The target is the NADH:ubiquinone oxidoreductase 24 kD subunit from Desulfomonile tiedjei, or possibly one domain of it.

Target sequence: MRVITVCVGSACHLKGSHEIIDYFKKAIKDARLDSEVELKGTFCMDKCTEGVNILIDEDPFHASSVDDAHQIFQTEILQKRK

Starting nanobody, numbered sequentially along the chain: QVQLQESGGGLVQAGGSLRLSCAASGTIYNIDSEGWYRQAPGKERELVAGISSDGRTVYADSVKGRFTISRDNAKNTVYLQMNSLKPEDTAVYYCAVIVYPDGDKTDMELYWGQGTQVTVSS

Predicted starting complex, target first:
């Protein structure tokens, strides 16, 4: 079971985190990973000078856009299957 | 369906205390995390405190040592104890929750309360 955690943090990231969560919901279903990947939200302190905080299991990432989230999903979830 | 009811706001003098409550009702067995946000006039909404399902807490630097978030699972209620209040704490305070409506671990949703006004006079 892999876990994607998206931070719902400060106001500067509220809209971005919602868009990224929606992206991950769709990406997991499209890749048929519903039983292998869990999507979580959490409240965390973030910084407006950084992107939205994301954890893939325990590894930290930042995404400033849905395109960044797509790249993270490709490299950390899809390319690391098996 | 989660319904959130905030209470405990009001007018208080600087140095005083207030306790905010956020009572959750409906399908609350799917609640994963709770948080408090605030929005002062002319400012953006900011996270004040959060508590996760495993009990881990986070606080904004501006409130550390003065505010405490806690949860009473028997009452399905989250609290924000606000001590040593300052005029800068004046804002509308919002309760927020993260839930999984159908237990689907890929279908998280965020719900907000209506807000409660806290006014701290000097």
């Amino acid at each position: 079971m892999r876990v994607i955690t998206v931070c719902v943090g400060s106001a500067c990231h509220l809209k971005g985190s919602h868009e990224i969560i929606d992206y991950f919901k769709k990406a997991i279903k499209d890749a048929r990973l519903d039983s292998e990947v869990e999507l979580k939200g959490t409240f965390c302190m973030d910084k407006c000078t950084e992107g939205v905080n994301i954890l893939i299991d325990e590894d930290p990432f930042h995404a400033s856009s849905v395109d960044d989230a797509h790249q993270i999903f490709q490299t950390e979830i899809l390319q690391k299957r098996k | 369906q989660v319904q959130l009811q905030e209470s405990g706001g009001g007018l208080v003098q600087a140095g005083g205390s207030l306790r905010l409550s956020c009572a959750a009702s409906g399908t609350i067995y799917n609640i994963d995390s709770e948080g408090w946000y605030r929005q002062a006039p002319g400012k953006e909404r900011e996270l004040v405190a959060g508590i996760s399902s495993d009990g881990r807490t986070v606080y904004a630097d501006s409130v550390k040592g003065r505010f405490t978030i806690s949860r009473d699972n028997a009452k399905n209620t989250v609290y924000l104890q606000m001590n040593s209040l300052k005029p800068e704490d004046t804002a509308v305070y919002y309760c927020a929750v993260i839930v999984y409506p159908d237990g689907d671990k890929t279908d998280m949703e965020l719900y907000w309360g209506q807000g409660t006004q806290v006014t701290v006079s000097s």

All structures and binding outcomes here were computed, and none was measured in an assay.

Round 1 tested Tyr59Arg in the nanobody's CDR2, where the tyrosine only grazed target Met45. The mutation was predicted to be neutral and was not kept. Arginine made equally little contact, suggesting a position peripheral to the interface.

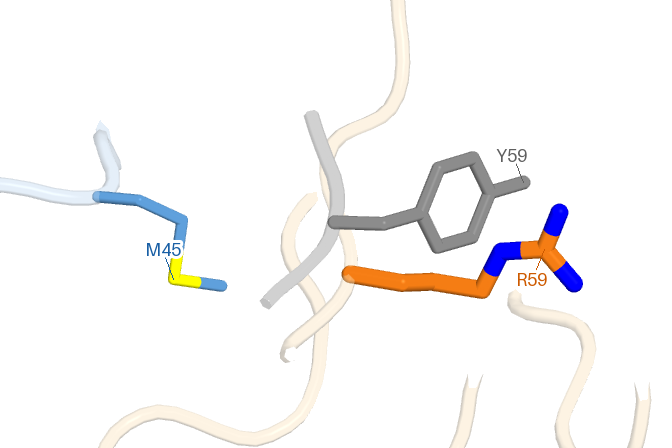
Tyr59Arg beside target Met45, with the old side chain gray, the new one orange and target residues blue. In every panel, a dashed line is a polar contact in that particular model; the description keeps to bonds found in a majority of the models.

Round 2 made Gly50Ile, at a CDR2 glycine just within reach of target Phe43. Predicted binding was weaker. The complex could not be modelled with confidence, so the cause is uncertain, but a branched side chain may have crowded the space around Phe43.

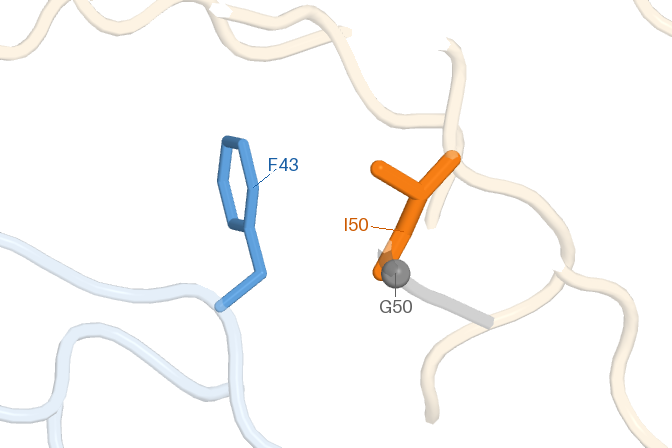
Gly50Ile with target Phe43.

Gly35Lys, in round 3, replaced a CDR1 glycine that also brushed target Phe43. This variant was predicted to bind far worse and had no reliable docking arrangement. A long, charged side chain was probably hard to accommodate beside the aromatic ring.

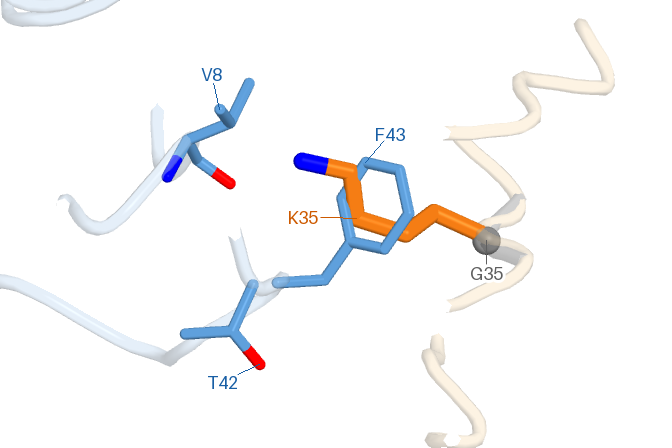
Gly35Lys laid onto the earlier design's pose, with target Val8, Thr42 and Phe43.

Round 4 combined Asp32Tyr + Gly50Trp + Met108Tyr. Asp32 in CDR1 had lightly touched target Lys40 and Gly41, and Gly50 had bordered Phe43. Met108 in CDR3 had packed against target Ile21, Lys40 and Gly41, its backbone hydrogen-bonding to Lys25. The combination ranked far lower, with no dependable model of the complex. Tryptophan at 50 was a plausible cause after round 2, but the mutations could not be separated.

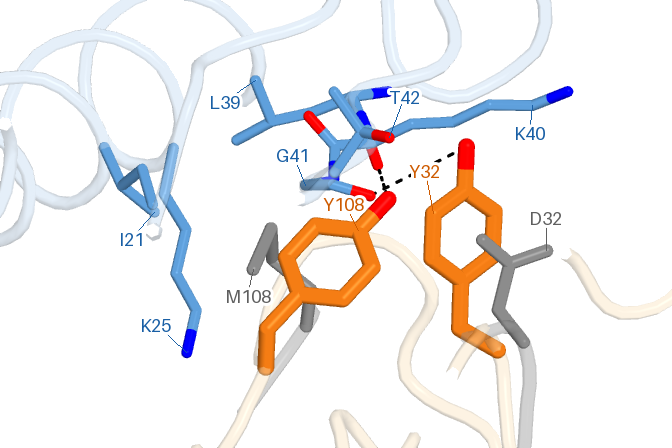
Met108Tyr and Asp32Tyr with target Ile21, Lys25, Leu39, Lys40, Gly41 and Thr42.

In round 5, Tyr100Leu replaced a CDR3 tyrosine that hydrogen-bonded to the backbone of target Leu39 and lay against Lys40. Predicted binding was essentially unchanged, and the starting design remained the current lead. Leucine only skimmed target Glu38 and Leu39, and binder Asp104 lost its salt bridge to target Lys29, so these interactions appeared dispensable.

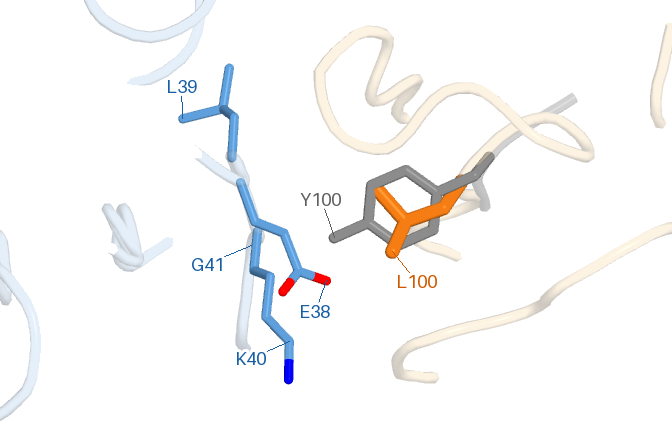
Tyr100Leu with target Glu38, Leu39, Lys40 and Gly41.

Round 6 introduced Ser33Ala in CDR1, where serine packed against target Phe43. It was predicted to be beneficial and became the current lead. Alanine kept that contact, while neighboring Asp32 settled against target Lys40 and hydrogen-bonded to the Gly41 backbone. Binder Asp107 lost its salt bridge with target Lys25. Removing a hydroxyl beside a nonpolar ring may have let CDR1 fit more closely.

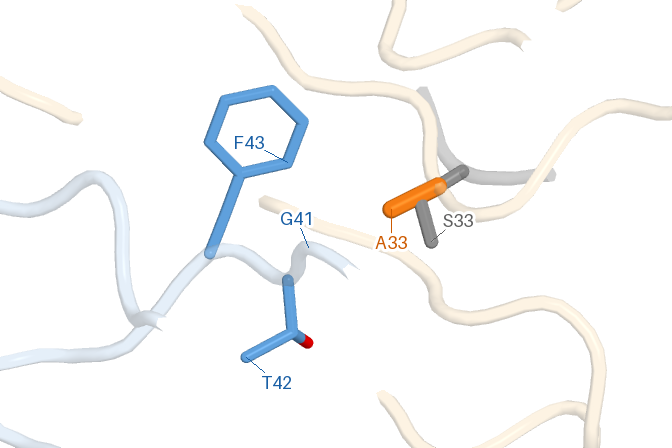
Ser33Ala with target Gly41, Thr42 and Phe43.

Round 7 repeated Tyr59Arg on the Ala33 background, with the tyrosine still at the fringe of target Met45. It ranked level with the current lead and was dropped. Arginine again added no substantial contact.

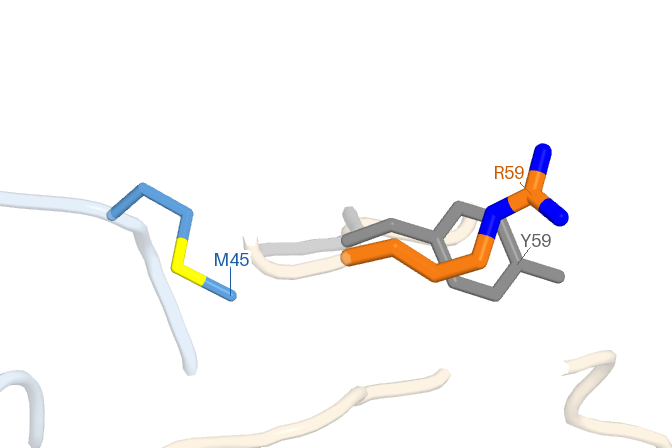
Tyr59Arg with target Met45.

Round 8 paired Glu34Asp + Lys105Arg. Glu34 in CDR1 had marginal contact with target Phe43, while Lys105 in CDR3 rested on target Glu38 and shared a backbone-to-backbone hydrogen bond with Leu39. The pair was predicted to bind better, and both were carried forward. Binder Asp34 stayed marginal, whereas Arg105 kept the lysine's contacts and also reached target Met1. Arginine's broad, positive tip seemed the likelier contributor, though neither mutation was tested alone.

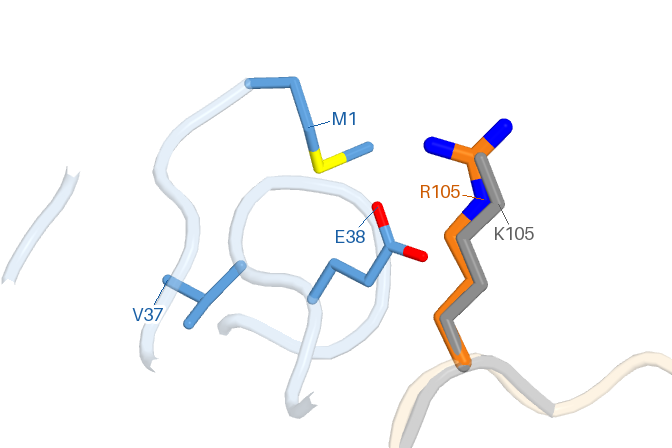
Lys105Arg with target Met1, Val37 and Glu38.

Arg105Glu, in round 9, reversed the charge of the residue lying against target Met1 and Glu38 and bonded to the Leu39 backbone. It was predicted to be deleterious. Glutamate made only glancing contact with Glu38 and Leu39, although binder Ile98 picked up target Val8. A shorter side chain, repelled by Glu38, would explain the decline.

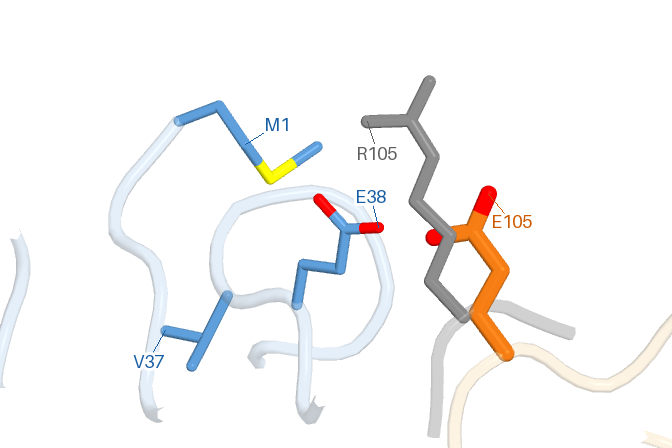
Arg105Glu with target Met1, Val37 and Glu38.

Round 10 tried Met108Ile. In the current lead, the methionine packed against target Ile21, Leu39, Lys40 and Gly41, and its backbone bonded to Lys25. The variant ranked higher and was adopted. Isoleucine kept all of these except Gly41. Elsewhere, binder Ile98 gained target Val8 and Asp107 regained its salt bridge to target Lys25, while Arg105 left target Met1. A stiffer, β-branched side chain may have steadied CDR3 on this hydrophobic patch.

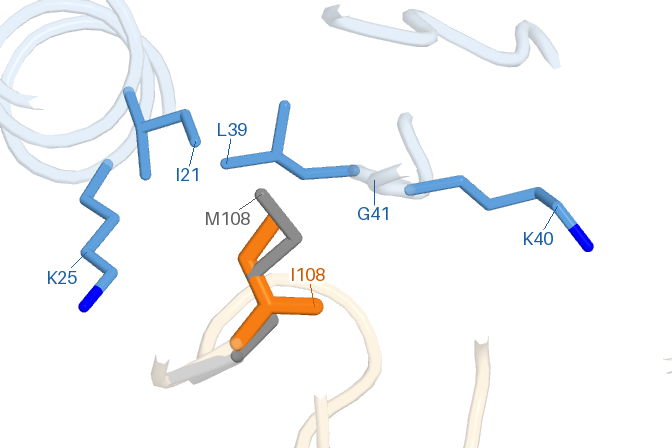
Met108Ile with target Ile21, Lys25, Leu39, Lys40 and Gly41.

Round 11 returned to the glycine skirting target Phe43 with Gly35Arg. Predicted binding was much weaker, and the nanobody could not be placed with confidence. As with lysine, bulk or charge could have been responsible.

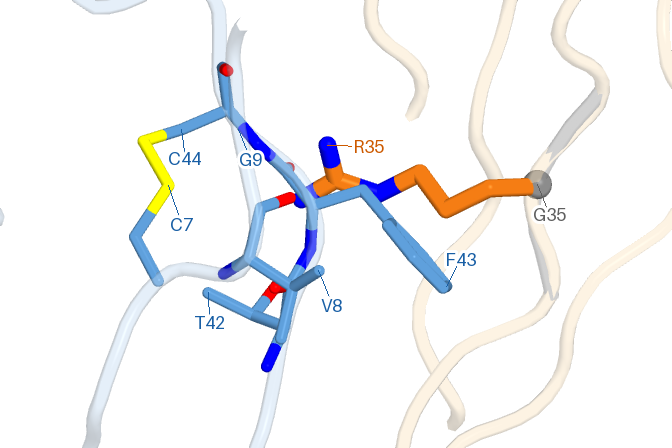
Gly35Arg laid onto the earlier design's pose, with target Cys7, Val8, Gly9, Thr42, Phe43 and Cys44.

Round 12 altered CDR3 with Val99Ala + Tyr100Met + Asp107His. Val99 had no consistent target contact, Tyr100 hydrogen-bonded to the backbone of target Leu39, and Asp107 formed a salt bridge with target Lys25. Predicted binding was stronger, making this the current lead. Neither Ala99 nor Met100 held the target steadily, His107 lay against Lys25, and binder Ala33 gained target Thr42. Binder Asp32 lost a salt bridge to target Lys40, and the hydrogen bonds from Tyr37 to the target Val8 backbone and from Ile108 to target Lys25 disappeared. These contacts did not readily explain the gain, and no single mutation could be credited.

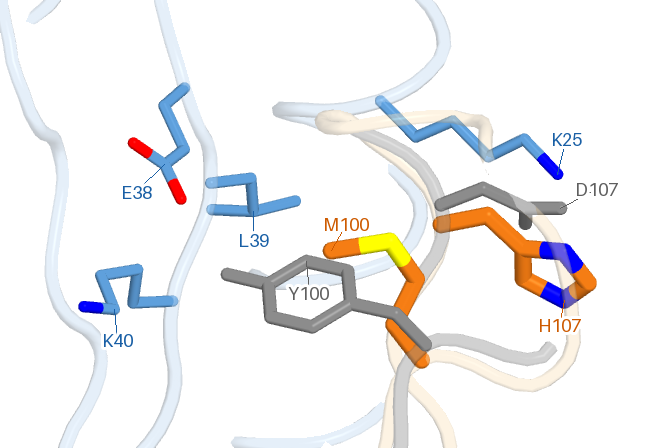
Tyr100Met and Asp107His with target Lys25, Glu38, Leu39 and Lys40.

Round 13 brought together Ser53Gly + Tyr59Arg + Arg105Glu. In CDR2, Ser53 grazed target Lys40 and Tyr59 grazed Met45. Arg105 by then packed against target Met1 and Glu38, formed a salt bridge with Glu38 and bonded to the Leu39 backbone. The variant was predicted to bind far worse. Gly53 had no steady contact, Arg59 stayed peripheral, and Glu105 retained only the backbone bond. Target Lys25 exchanged binder His107 for a salt bridge with Glu109 and a bond to the Ile108 backbone. Round 9 pointed to the charge reversal, though Gly53 may have added to the larger drop.

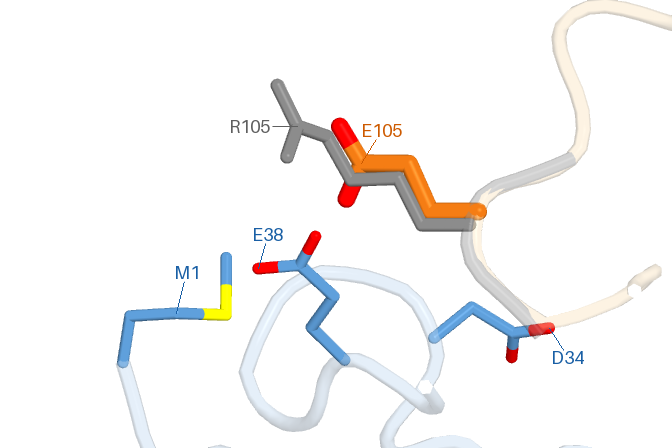
Arg105Glu with target Met1, Asp34 and Glu38.

In round 14, Ala33Tyr enlarged the residue sitting against target Thr42 and Phe43. It ranked far below the current lead. Tyrosine added contact with target Gly41 and a hydrogen bond to Thr42, and binder Tyr37 recovered its bond to the target Val8 backbone. However, binder Asp32 lost the hold on Lys40 and Gly41 that it had gained in round 6. The ring probably displaced its neighbor, at a cost the new contacts did not repay.

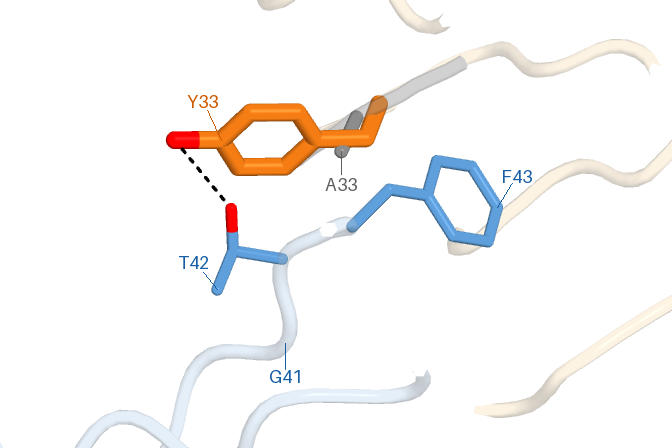
Ala33Tyr with target Gly41, Thr42 and Phe43.

Round 15 tested Tyr59Phe + Thr106Leu. Tyr59 barely reached target Met45, while Thr106 in CDR3 packed against target Ile28 and hydrogen-bonded to Lys29. The pair was predicted to be neutral and was set aside. Phe59 remained marginal, and Leu106 touched target Ile28, Lys29 and Asp34 without the hydrogen bond. Binder Arg105 lost its Glu38 packing and Leu39 bond, and His107 left target Lys25, so gains and losses may have cancelled.

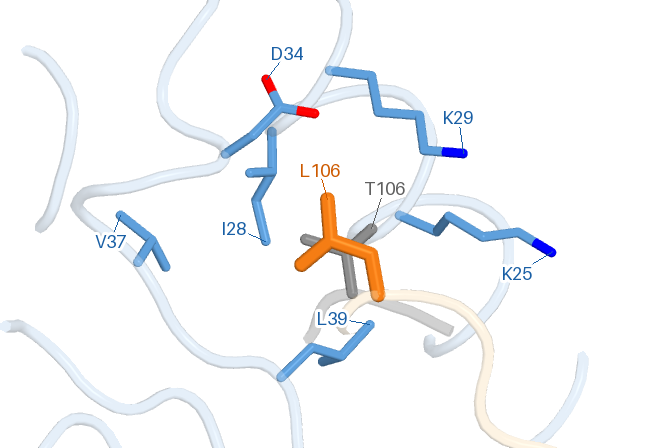
Thr106Leu with target Lys25, Ile28, Lys29, Asp34, Val37 and Leu39.

Round 16 made Asp34Ser + Ser53Val, at binder residues that only brushed target Phe43 and Lys40, respectively. Predicted binding held steady, and neither was kept. Ser34 stayed marginal and Val53 had no persistent contact, suggesting that neither position contributed much directly.

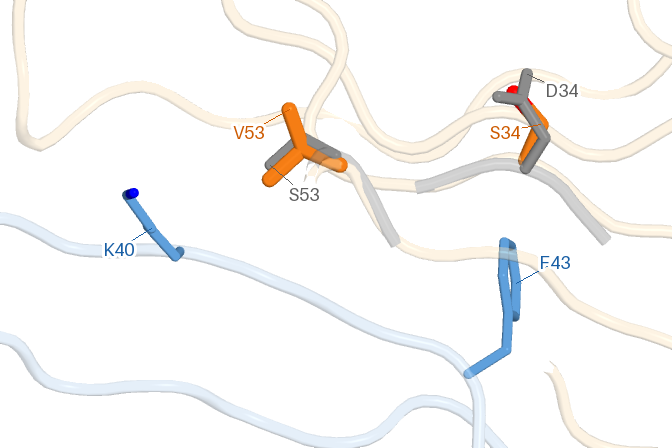
Asp34Ser and Ser53Val with target Lys40 and Phe43.

Arg105Pro, in round 17, removed the side chain that touched target Met1 and paired with Glu38, at the residue bonded to the Leu39 backbone. It was predicted to bind worse. Only the backbone bond survived. Since proline is uncharged, losing the arginine's contacts seemed costly even without repulsion, although a constrained backbone may also have mattered.

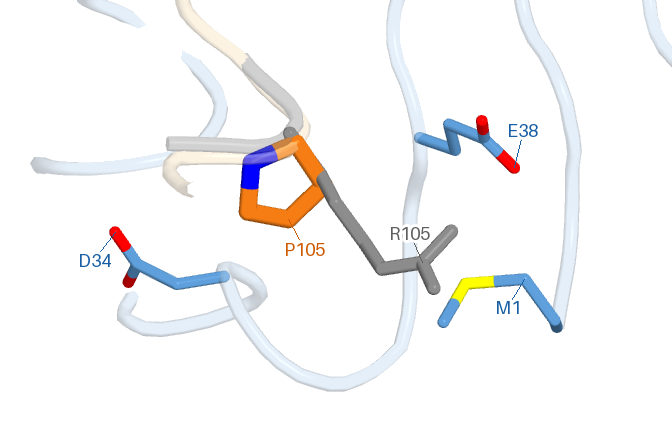
Arg105Pro with target Met1, Asp34 and Glu38.

Round 18 placed Tyr59Glu at the position on the edge of target Met45. It ranked alongside the current lead, which was retained. Glutamate hardly touched Met45 either, consistent with a site indifferent to charge.

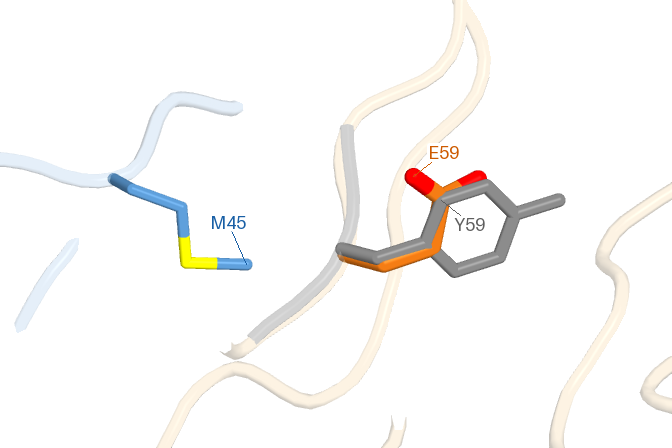
Tyr59Glu with target Met45.

The best design was the one from round 12, carrying Ser33Ala + Glu34Asp + Val99Ala + Tyr100Met + Lys105Arg + Asp107His + Met108Ile. It was predicted to bind far better than the start, with a confidently modelled interface.

Final sequence: QVQLQESGGGLVQAGGSLRLSCAASGTIYNIDADGWYRQAPGKERELVAGISSDGRTVYADSVKGRFTISRDNAKNTVYLQMNSLKPEDTAVYYCAVIAMPDGDRTHIELYWGQGTQVTVSS

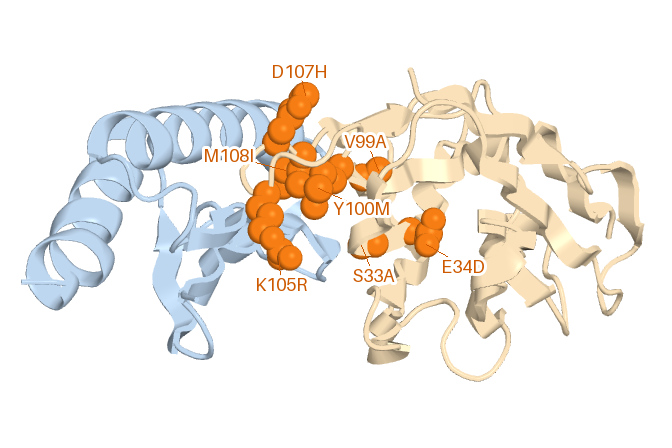
The final complex, with the target pale blue, the binder pale orange and side chains that differ from the start as orange spheres.

Overall, the predictions favored a close, largely nonpolar fit around target Phe43, supplied by binder Ala33, Tyr37, Leu47, Ala96, Ile98 and Leu110. Binder Tyr37 also bonded to the target Gly9 backbone, while Leu47, Val58 and Ala60 covered target Met45, Glu44 met target Ala11, and Trp112 met target Leu14. Of these, only position 33 was varied, and it did best as alanine, with binder Asp32 lying against target Lys40 and Gly41.

Along CDR3, the predictions favored a long, positive side chain at 105 facing target Glu38, and a branched hydrophobic one at 108 against target Ile21, Leu39 and Lys40. Binder Asp104, Thr106 and His107 met the target's Lys25, Ile28 and Lys29, though individual polar bonds there appeared replaceable. Binder positions 34, 59 and 100 tolerated change. The mutations to avoid, by prediction, were tyrosine at 33, glutamate or proline at 105, and large side chains in place of Gly35 or Gly50.